User: The target is the YwpF-like protein.

Target sequence: MKTFKLLQLEVQGQDLPLEDGVIINQENSRQSWLLEAFLTEDMNAFLTPLLEEQTVVHARAVISFPDNEPAPFELVVRAIKPIGERVSVLFSGKLVARRQQYAEQLLASLLAEDLSEEQLLTQFKTGMRNRPRL

Starting nanobody: QVQLQESGGGLVQAGGSLRLSCAVSGITVSALDFYWYRQAPGKQRELVAIIFRSGNTIYADSAKGRFTISRDNTKNTVYLQMDNLKPEDTAVYYCNAGGDSTDYWGQGTQVTVSS

Predicted structure:
């Protein structure tokens, strides 16, 4: 498992009032992630329905450094616990790479190689399926 | 000033058990997330277990089913119960508290598991 500082979190377009947070890459076969958002105030009207229905939500997280581009996640709310006037919210889910942005980066990487047309097509299809780090 | 002090390490035979303690002062143990890390000689420090301030827990695959992280608010202490110990568990174990602006670390406690 590896941990990262969670600096900002947007869920379904709603910025959460984050005081503190952590992202855990569980590094398991399911490629699952866990996020704790420690909020300055409750967000029960927004979060409780998501928890009760186990809704898969789209989220954007700023990780480690404030200037990092927000990373997209698909998350489910797992727990909401009030702690004094603050709230601990636990999410689980997966990191989602933007398909178009990744495709452009992958293609640029492959075009820099001396590949035949057939090799280029095969490696692009494989790369889009497997999403190797570029 | 937050301070963490680990204890309960030692030498144990494979299949044995140990309970590590992390005494916390300067803050209530329920106010922060607590982590157990370990570092074997020549290896990178690895995360073993987490207890969130919510009380939820997570374990590394190497620890699942054998280790249990817990806390006692009365004693202001975090524990790592380690059962069915293996030679691969030999490491220095560190208690860590994650929080607002700074991480807090203990000095570590040695665990040695003989075959």
């Amino acid at each position: 498992m590896k941990t990262f500082k969670l600096l900002q979190l947007e869920v379904q377009g709603q910025d959460l009032p984050l005081e503190d947070g952590v992202i855990i890459n569980q590094e398991n076969s399911r490629q699952s992630w866990l996020l704790e958002a420690f909020l300055t105030e409750d967000m029960n009207a927004f979060l409780t329905p998501l928890l009760e229905e186990q809704t898969v939500v789209h989220a954007r997280a700023v990780i480690s450094f404030p200037d990092n581009e927000p990373a997209p996640f698909e998350l489910v709310v797992r727990a909401i616990k009030p702690i004094g006037e603050r709230v601990s919210v636990l999410f689980s889910g997966k990191l989602v790479a933007r398909r178009q942005q990744y495709a452009e980066q992958l293609l640029a990487s492959l075009l820099a190689e001396d590949l035949s047309e057939e090799q280029l097509l095969t490696q692009f299809k494989t790369g889009m399926r497997n999403r190797p780090r570029l | 000033q937050v301070q963490l002090q680990e204890s309960g390490g030692g030498l144990v035979q494979a299949g044995g058990s140990l309970r590590l303690s992390c005494a916390v002062s300067g803050i209530t143990v329920s106010a922060l997330d607590f982590y157990w890390y370990r570092q074997a000689p020549g290896k990178q420090r690895e995360l073993v277990a987490i207890i969130f301030r919510s009380g939820n827990t997570i374990y590394a695959d190497s620890a699942k089913g054998r280790f249990t992280i817990s806390r006692d608010n009365t004693k202001n202490t975090v524990y790592l119960q380690m059962d069915n110990l293996k030679p691969e568990d030999t490491a220095v174990y560190y208690c860590n508290a994650g929080g607002d602006s700074t991480d807090y670390w203990g000095q570590g406690t040695q665990v040695t598991v003989s075959s």

Expert: The structures and binding effects discussed here are all computed predictions, not measurements.

User: What happens when the binder takes Asn56Ile, Gly99Arg and Asp100Ile?

Expert: This variant is predicted to bind better and becomes the running best, so all three mutations carry forward. In CDR2, Ile56 keeps the asparagine's contact with target Leu90 and adds target Lys81. In CDR3, Asp100 only grazes target Lys5, whereas Ile100 rests against target Asp20; Arg99, like the glycine, has no stable partner. Binder Arg53 loses its salt bridge to target Glu36. Removing a negative charge near Asp20 may help, but no mutation is isolated.

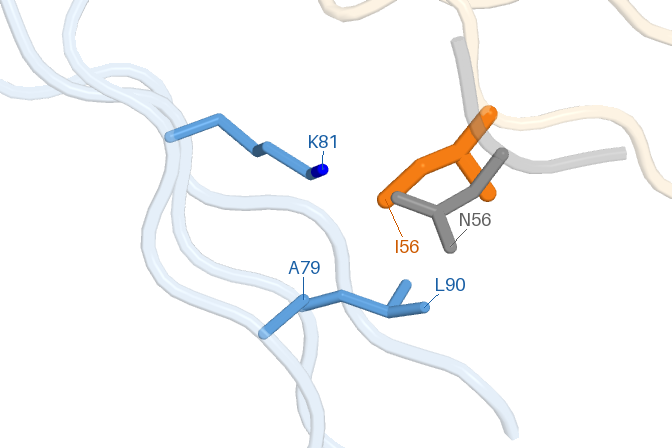
Asn56Ile, with the old side chain gray, the new one orange, and target Ala79, Lys81 and Leu90 blue. Each close-up shows one of several predicted models, with close polar atoms joined by dashes; the text follows the consensus of the predictions, so the two can differ.

User: How about Phe52Ile, Arg53Gly and Ile100Met?

Expert: Predicted binding is far worse than for the running best. Gly53 gives up the arginine's salt bridge to target Asp20 and its packing against target Phe38. Ile52 still meets target Glu36 and adds Leu90, but loses Val22 and Ile24. Met100 gains a backbone hydrogen bond to target Asp20, which apparently cannot make up for the smaller CDR2 side chains.

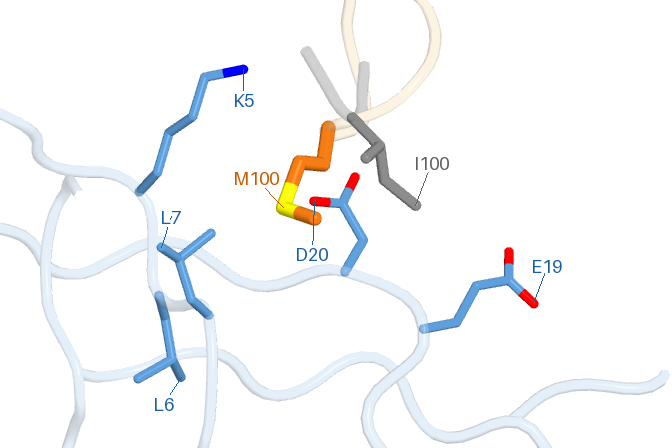
Ile100Met beside target Lys5, Leu7, Glu19 and Asp20.

User: And Ile50Tyr with Ile100Pro?

Expert: The pair is predicted to bind worse. In CDR2, Ile50 touches target Met1 and Ile24, while Tyr50 keeps only Ile24. Pro100 lies against target Thr3 instead of Asp20. A bulky, partly polar ring may suit the hydrophobic patch poorly, or proline may restrict CDR3.

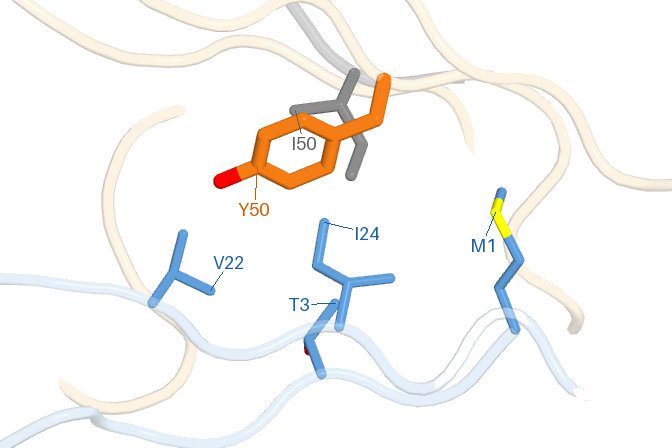
Ile50Tyr with target Met1, Thr3, Val22 and Ile24.

User: What do Arg53Leu and Ile100Arg do?

Expert: This variant is predicted to bind about as well, and the running best stays. Leu53 touches target Ile83 in place of the arginine's salt bridge to Asp20 and contact with Phe38. Position 100 moves from target Asp20 to Lys5. Binder Arg99 now settles against both Asp20 and Phe38, which may compensate for what position 53 loses.

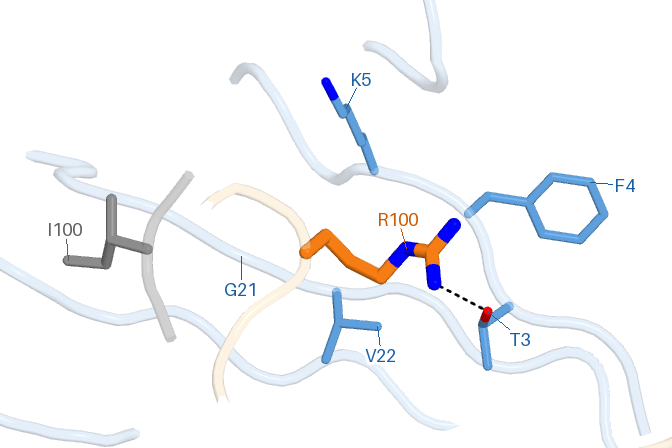
Ile100Arg near target Thr3, Lys5 and Val22, with the old binder overlaid on the new pose.

User: What about Ile50Trp and Tyr59Ala?

Expert: Together they are predicted to bind far worse. The variant cannot be placed reliably on the target, so its contacts are unknown. Tryptophan may be too large where Ile50 meets target Met1 and Ile24. Binder Tyr59 only brushes Met1, though losing its ring could disturb the nanobody itself.

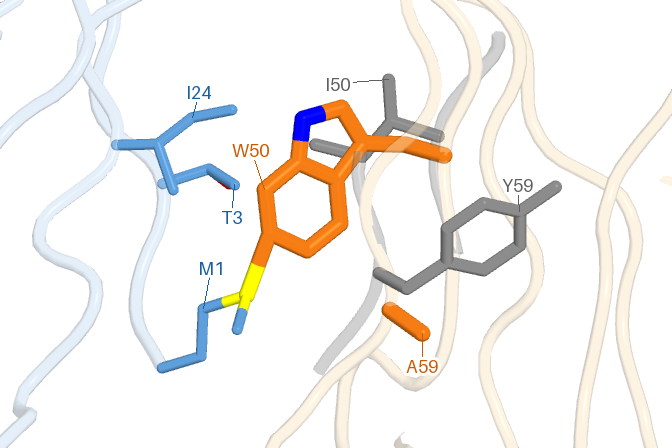
Ile50Trp and Tyr59Ala with target Met1, Thr3 and Ile24.

User: Suppose the mutations are Tyr35Met, Phe52His and Arg53Met.

Expert: Binding is expected to be far worse, and again the modelled complex is too uncertain to read. In the running best, Phe52 covers target Val22, Ile24 and Glu36, Arg53 pairs with target Asp20, and Tyr35 in CDR1 lightly touches target Thr3 and Val22. Histidine is more polar than phenylalanine and methionine lacks arginine's charge, but any of the three mutations could be responsible.

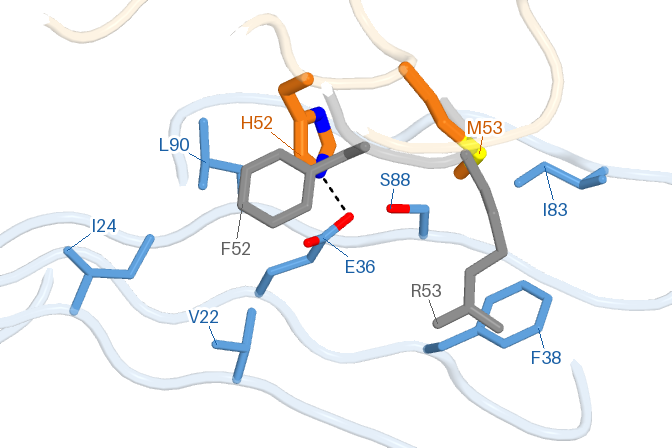
Phe52His and Arg53Met among target Val22, Ile24, Glu36 and Phe38.

User: How does Arg53Lys with Tyr59Trp fare?

Expert: It is predicted to bind far worse. The binder sits differently, and neither new residue keeps a lasting hold on the target. Lysine preserves the charge, yet the salt bridge to target Asp20 and the contact with Phe38 disappear. Arginine's broad, flat end may matter, although Trp59, replacing a tyrosine at the edge of target Met1, could also cause the move.

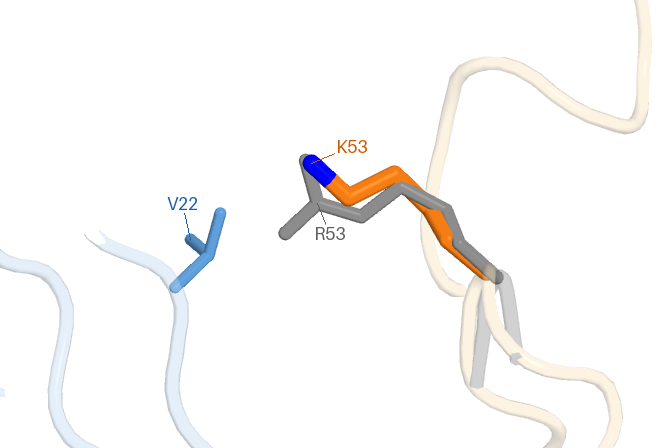
Arg53Lys and target Val22, with the old binder overlaid on the new pose.

User: What comes of Gly98Ala and Ile100Arg?

Expert: This variant is predicted to bind better, and both mutations enter the running best. Where Ile100 simply leans on target Asp20, Arg100 makes backbone hydrogen bonds to target Lys5 and Asp20 and bonds to the backbone of target Leu7. Ala98 just reaches Asp20, where glycine has no stable contact. In CDR2, Phe52 trades target Val22 for Leu90, and Arg53 adds target Ile83.

The hydrogen bonds plausibly explain the gain. However, Ile100Arg does not form them when paired with Arg53Leu, so they may depend on Ala98 shaping the loop or on Arg53 remaining.

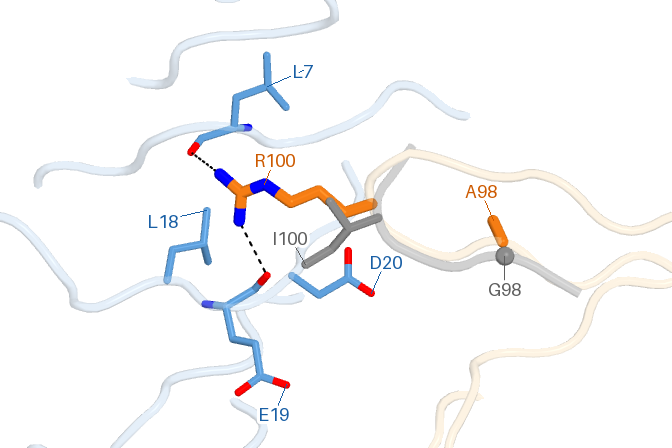
Ile100Arg and Gly98Ala beside target Leu7, Leu18, Glu19 and Asp20.

User: From there, what about Tyr35Ser and Ile56Met?

Expert: The prediction is far worse binding. Met56 touches target Leu90 as isoleucine does, and Ser35 loses only faint contacts with target Thr3 and Val22. The contacts do not explain so large a drop; perhaps the tyrosine supports the binder's own surface.

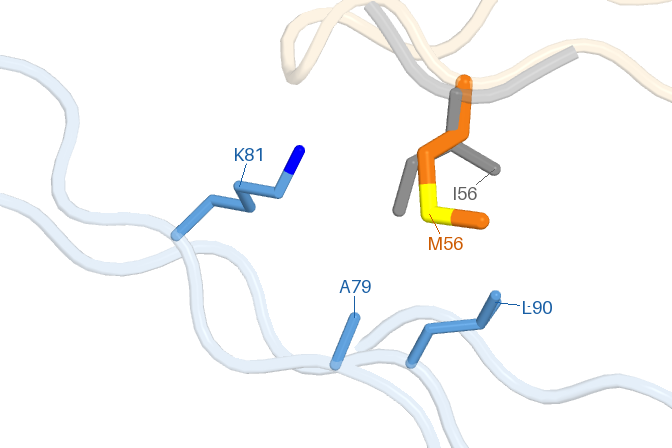
Ile56Met with target Ala79, Lys81 and Leu90.

User: And Phe52Tyr with Arg53Ile?

Expert: That combination is predicted to bind far worse. Tyr52 keeps target Glu36 but loses Ile24 and Leu90, hydrophobic residues that may accommodate its hydroxyl poorly. Ile53 merely skims Glu36, without the arginine's links to target Asp20, Phe38 and Ile83. The binder shifts, and its Ser54 leaves target Lys81 while its Arg100 loses the bond to target Lys5.

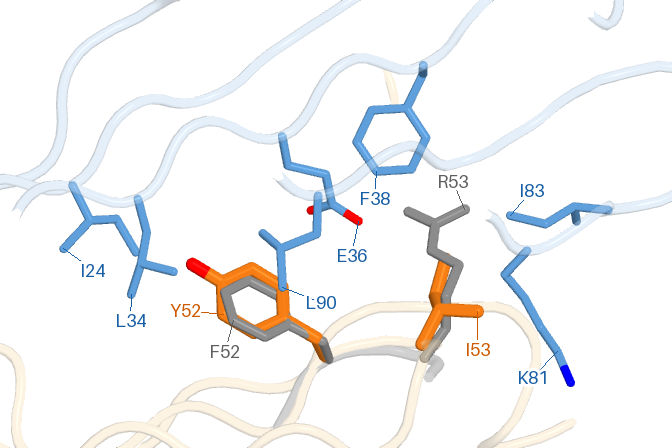
Arg53Ile and Phe52Tyr near target Ile24, Glu36, Phe38 and Leu90, with the old binder overlaid on the new pose.

User: What is the effect of Thr28Ile, Ile56Asn and Arg100Ser?

Expert: Computed binding is far worse. Ser100 retains the backbone hydrogen bond to target Lys5 but not the bonds to Asp20 and Leu7. Asn56 hydrogen-bonds to target Lys81, yet both it and binder Phe52 lose target Leu90. Position 28 in CDR1 has no stable contact either way, so the losses at 56 and 100 are the likelier causes.

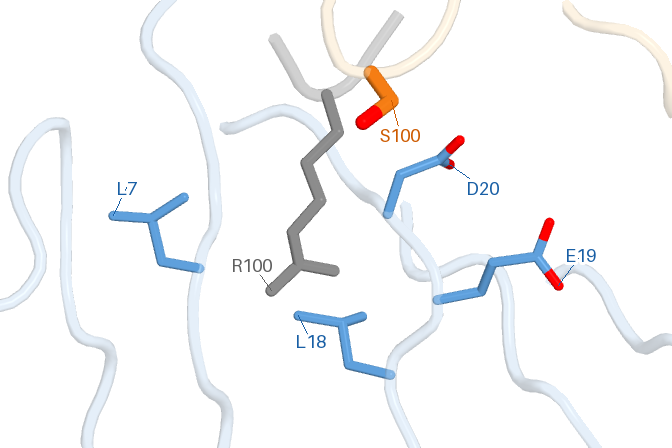
Arg100Ser beside target Leu7, Leu18, Glu19 and Asp20.

User: What if CDR3 takes Ala98Pro and Arg100Pro?

Expert: It is predicted to bind worse. Pro98 loses alanine's light touch on target Asp20, and Pro100 rests against that residue without any of the arginine's hydrogen bonds. Proline has neither a backbone NH nor a polar side chain to donate them, which may account for the decline.

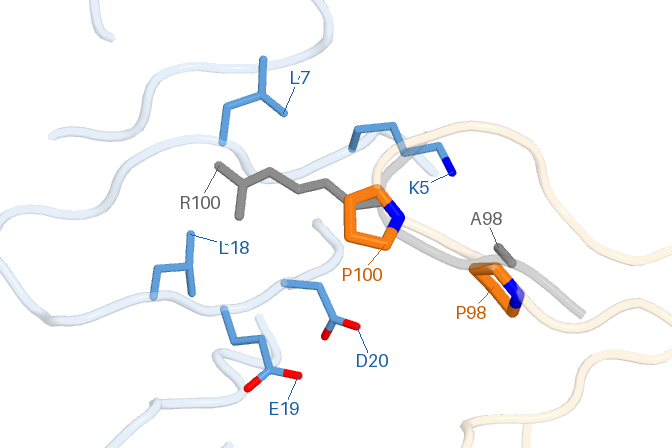
Arg100Pro and Ala98Pro with target Lys5, Leu7, Glu19 and Asp20.

User: How about Tyr35Asp, Arg53Ala and Arg100Ala?

Expert: Far worse binding is predicted, with no trustworthy placement of the binder. The mutations remove the arginines that engage target Asp20 and put a negative charge where Tyr35 borders target Thr3 and Val22. That seems a poor match for a site with acidic residues, though the effects cannot be separated.

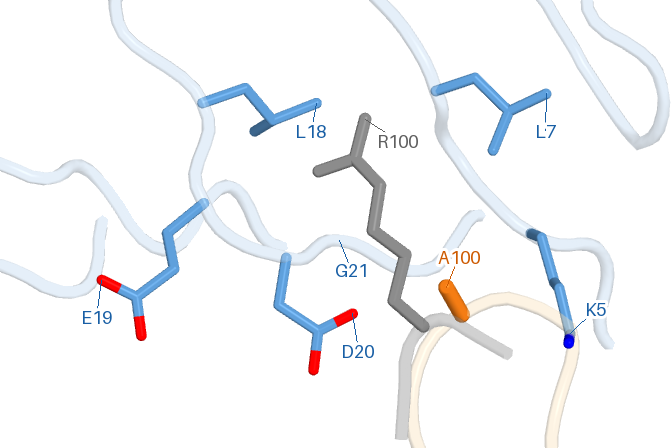
Arg100Ala overlaid on the earlier pose, near target Lys5, Leu7, Glu19 and Asp20.

User: And Arg53Ser with Arg100Ser?

Expert: This variant is predicted to bind worse. It adopts another pose, with Ser53 hydrogen-bonded to target Gln31 and Ser100 bonded backbone to backbone with target Glu27. These replace the arginines' contacts around target Asp20, suggesting that the long, charged side chains help hold the binder there.

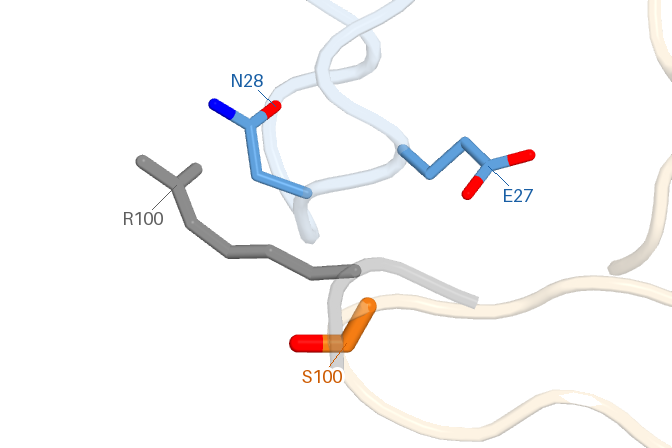
Arg100Ser near target Glu27 and Asn28, with the old binder overlaid on the new pose.

User: What follows from Ile50Phe, Phe52Asn and Tyr59Val?

Expert: Modelled binding is far worse, and no dependable arrangement emerges. In the running best, Ile50 and Phe52 share target Ile24, and Phe52 also meets target Glu36 and Leu90. Enlarging one while making the other small and polar probably spoils that fit. Replacing Tyr59, which grazes target Met1, may contribute.

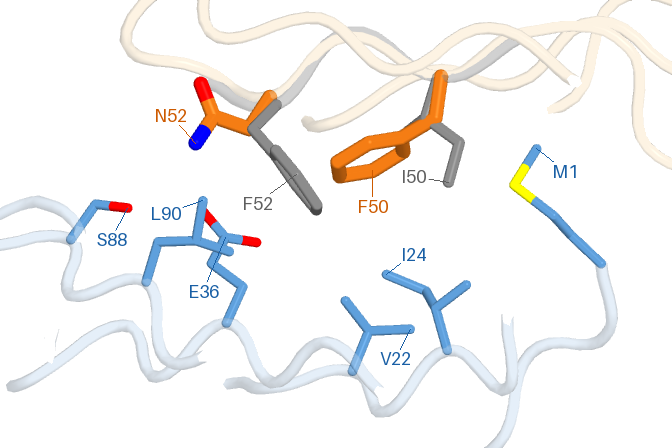
Phe52Asn and Ile50Phe overlaid on the earlier pose, with target Met1, Ile24, Glu36 and Leu90.

User: What about Phe52Tyr with Thr102Trp?

Expert: The pair is predicted to bind far worse, and its position on the target is uncertain. Both variants containing Phe52Tyr fare badly, which casts suspicion on a hydroxyl near target Ile24 and Leu90. Neither isolates it, however, and tryptophan adds considerable bulk where Thr102 just brushes target Lys5.

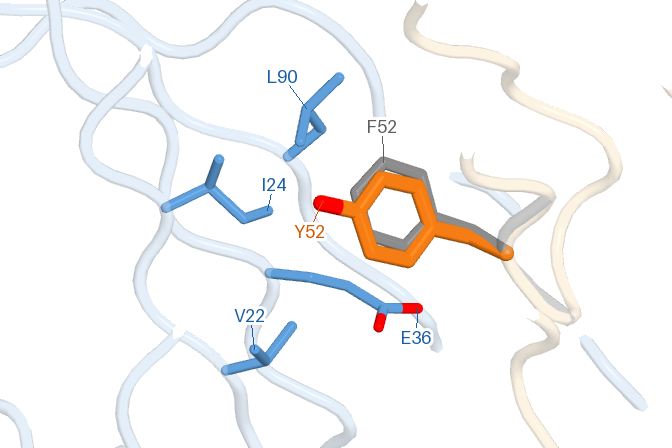
Phe52Tyr overlaid on the earlier pose, with target Val22, Ile24, Glu36 and Leu90.

User: How do Val29Phe and Arg99Tyr fare?

Expert: This variant is predicted to bind better and becomes the running best. Arg99 makes only glancing contact with target Lys5 and Asp20, whereas Tyr99 lies against target Glu19 and Asp20 and hydrogen-bonds to Glu19. Binder Arg53 also gains target Ser88. Tyrosine offers both a packing surface and a hydrogen-bond donor, making it the likelier source of the gain. Position 29 has no stable contact before or after, but an indirect effect remains possible.

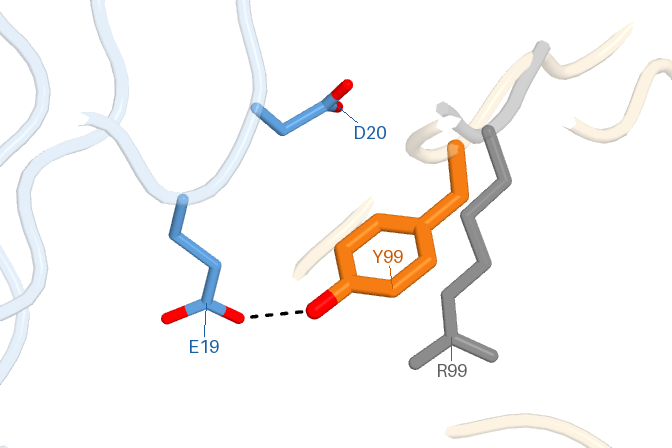
Arg99Tyr beside target Glu19 and Asp20.

User: Which design is best overall, and what does this target want from a binder?

Expert: The best carries Val29Phe, Asn56Ile, Gly98Ala, Gly99Tyr and Asp100Arg. It is predicted to bind far better than the start, with a confidently modelled interface.

Final sequence: QVQLQESGGGLVQAGGSLRLSCAVSGITFSALDFYWYRQAPGKQRELVAIIFRSGITIYADSAKGRFTISRDNTKNTVYLQMDNLKPEDTAVYYCNAAYRSTDYWGQGTQVTVSS

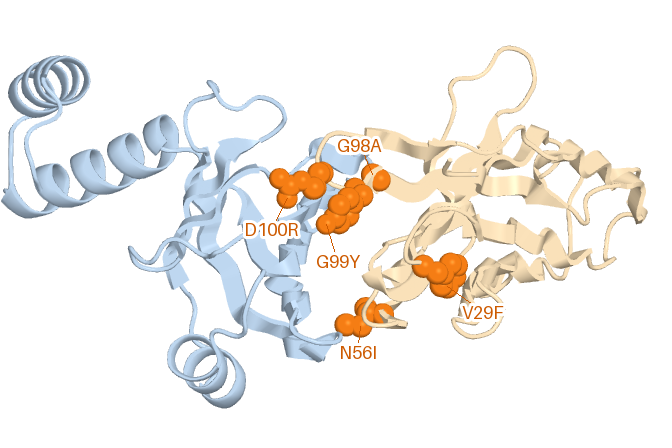
The final complex, with the target pale blue, the binder pale orange and side chains that differ from the start as orange spheres.

The predictions favor a hydrophobic CDR2 face: Ile50 and Phe52 on target Ile24, Phe52 and Ile56 on target Leu90, and Ile58 on target Met1 and Leu34. Beside it they favor arginine at 53, which in the final design forms salt bridges with target Asp20 and Glu36 and lies against Phe38, Ile83 and Ser88. Leucine there breaks even when accompanied by Ile100Arg.

In CDR3 they favor a small Ala98 followed by hydrogen-bonding residues: Tyr99 against target Glu19, and Arg100 bonded to target Lys5, Asp20 and the Glu19 backbone. Binder Asp103 adds a salt bridge to target Lys5.

They disfavor aromatic bulk at binder position 50, replacing Phe52, Tyr35 or Tyr59, most replacements of Arg53, and proline or short side chains at 100. Every variant combines mutations, so these preferences for single positions remain inferences.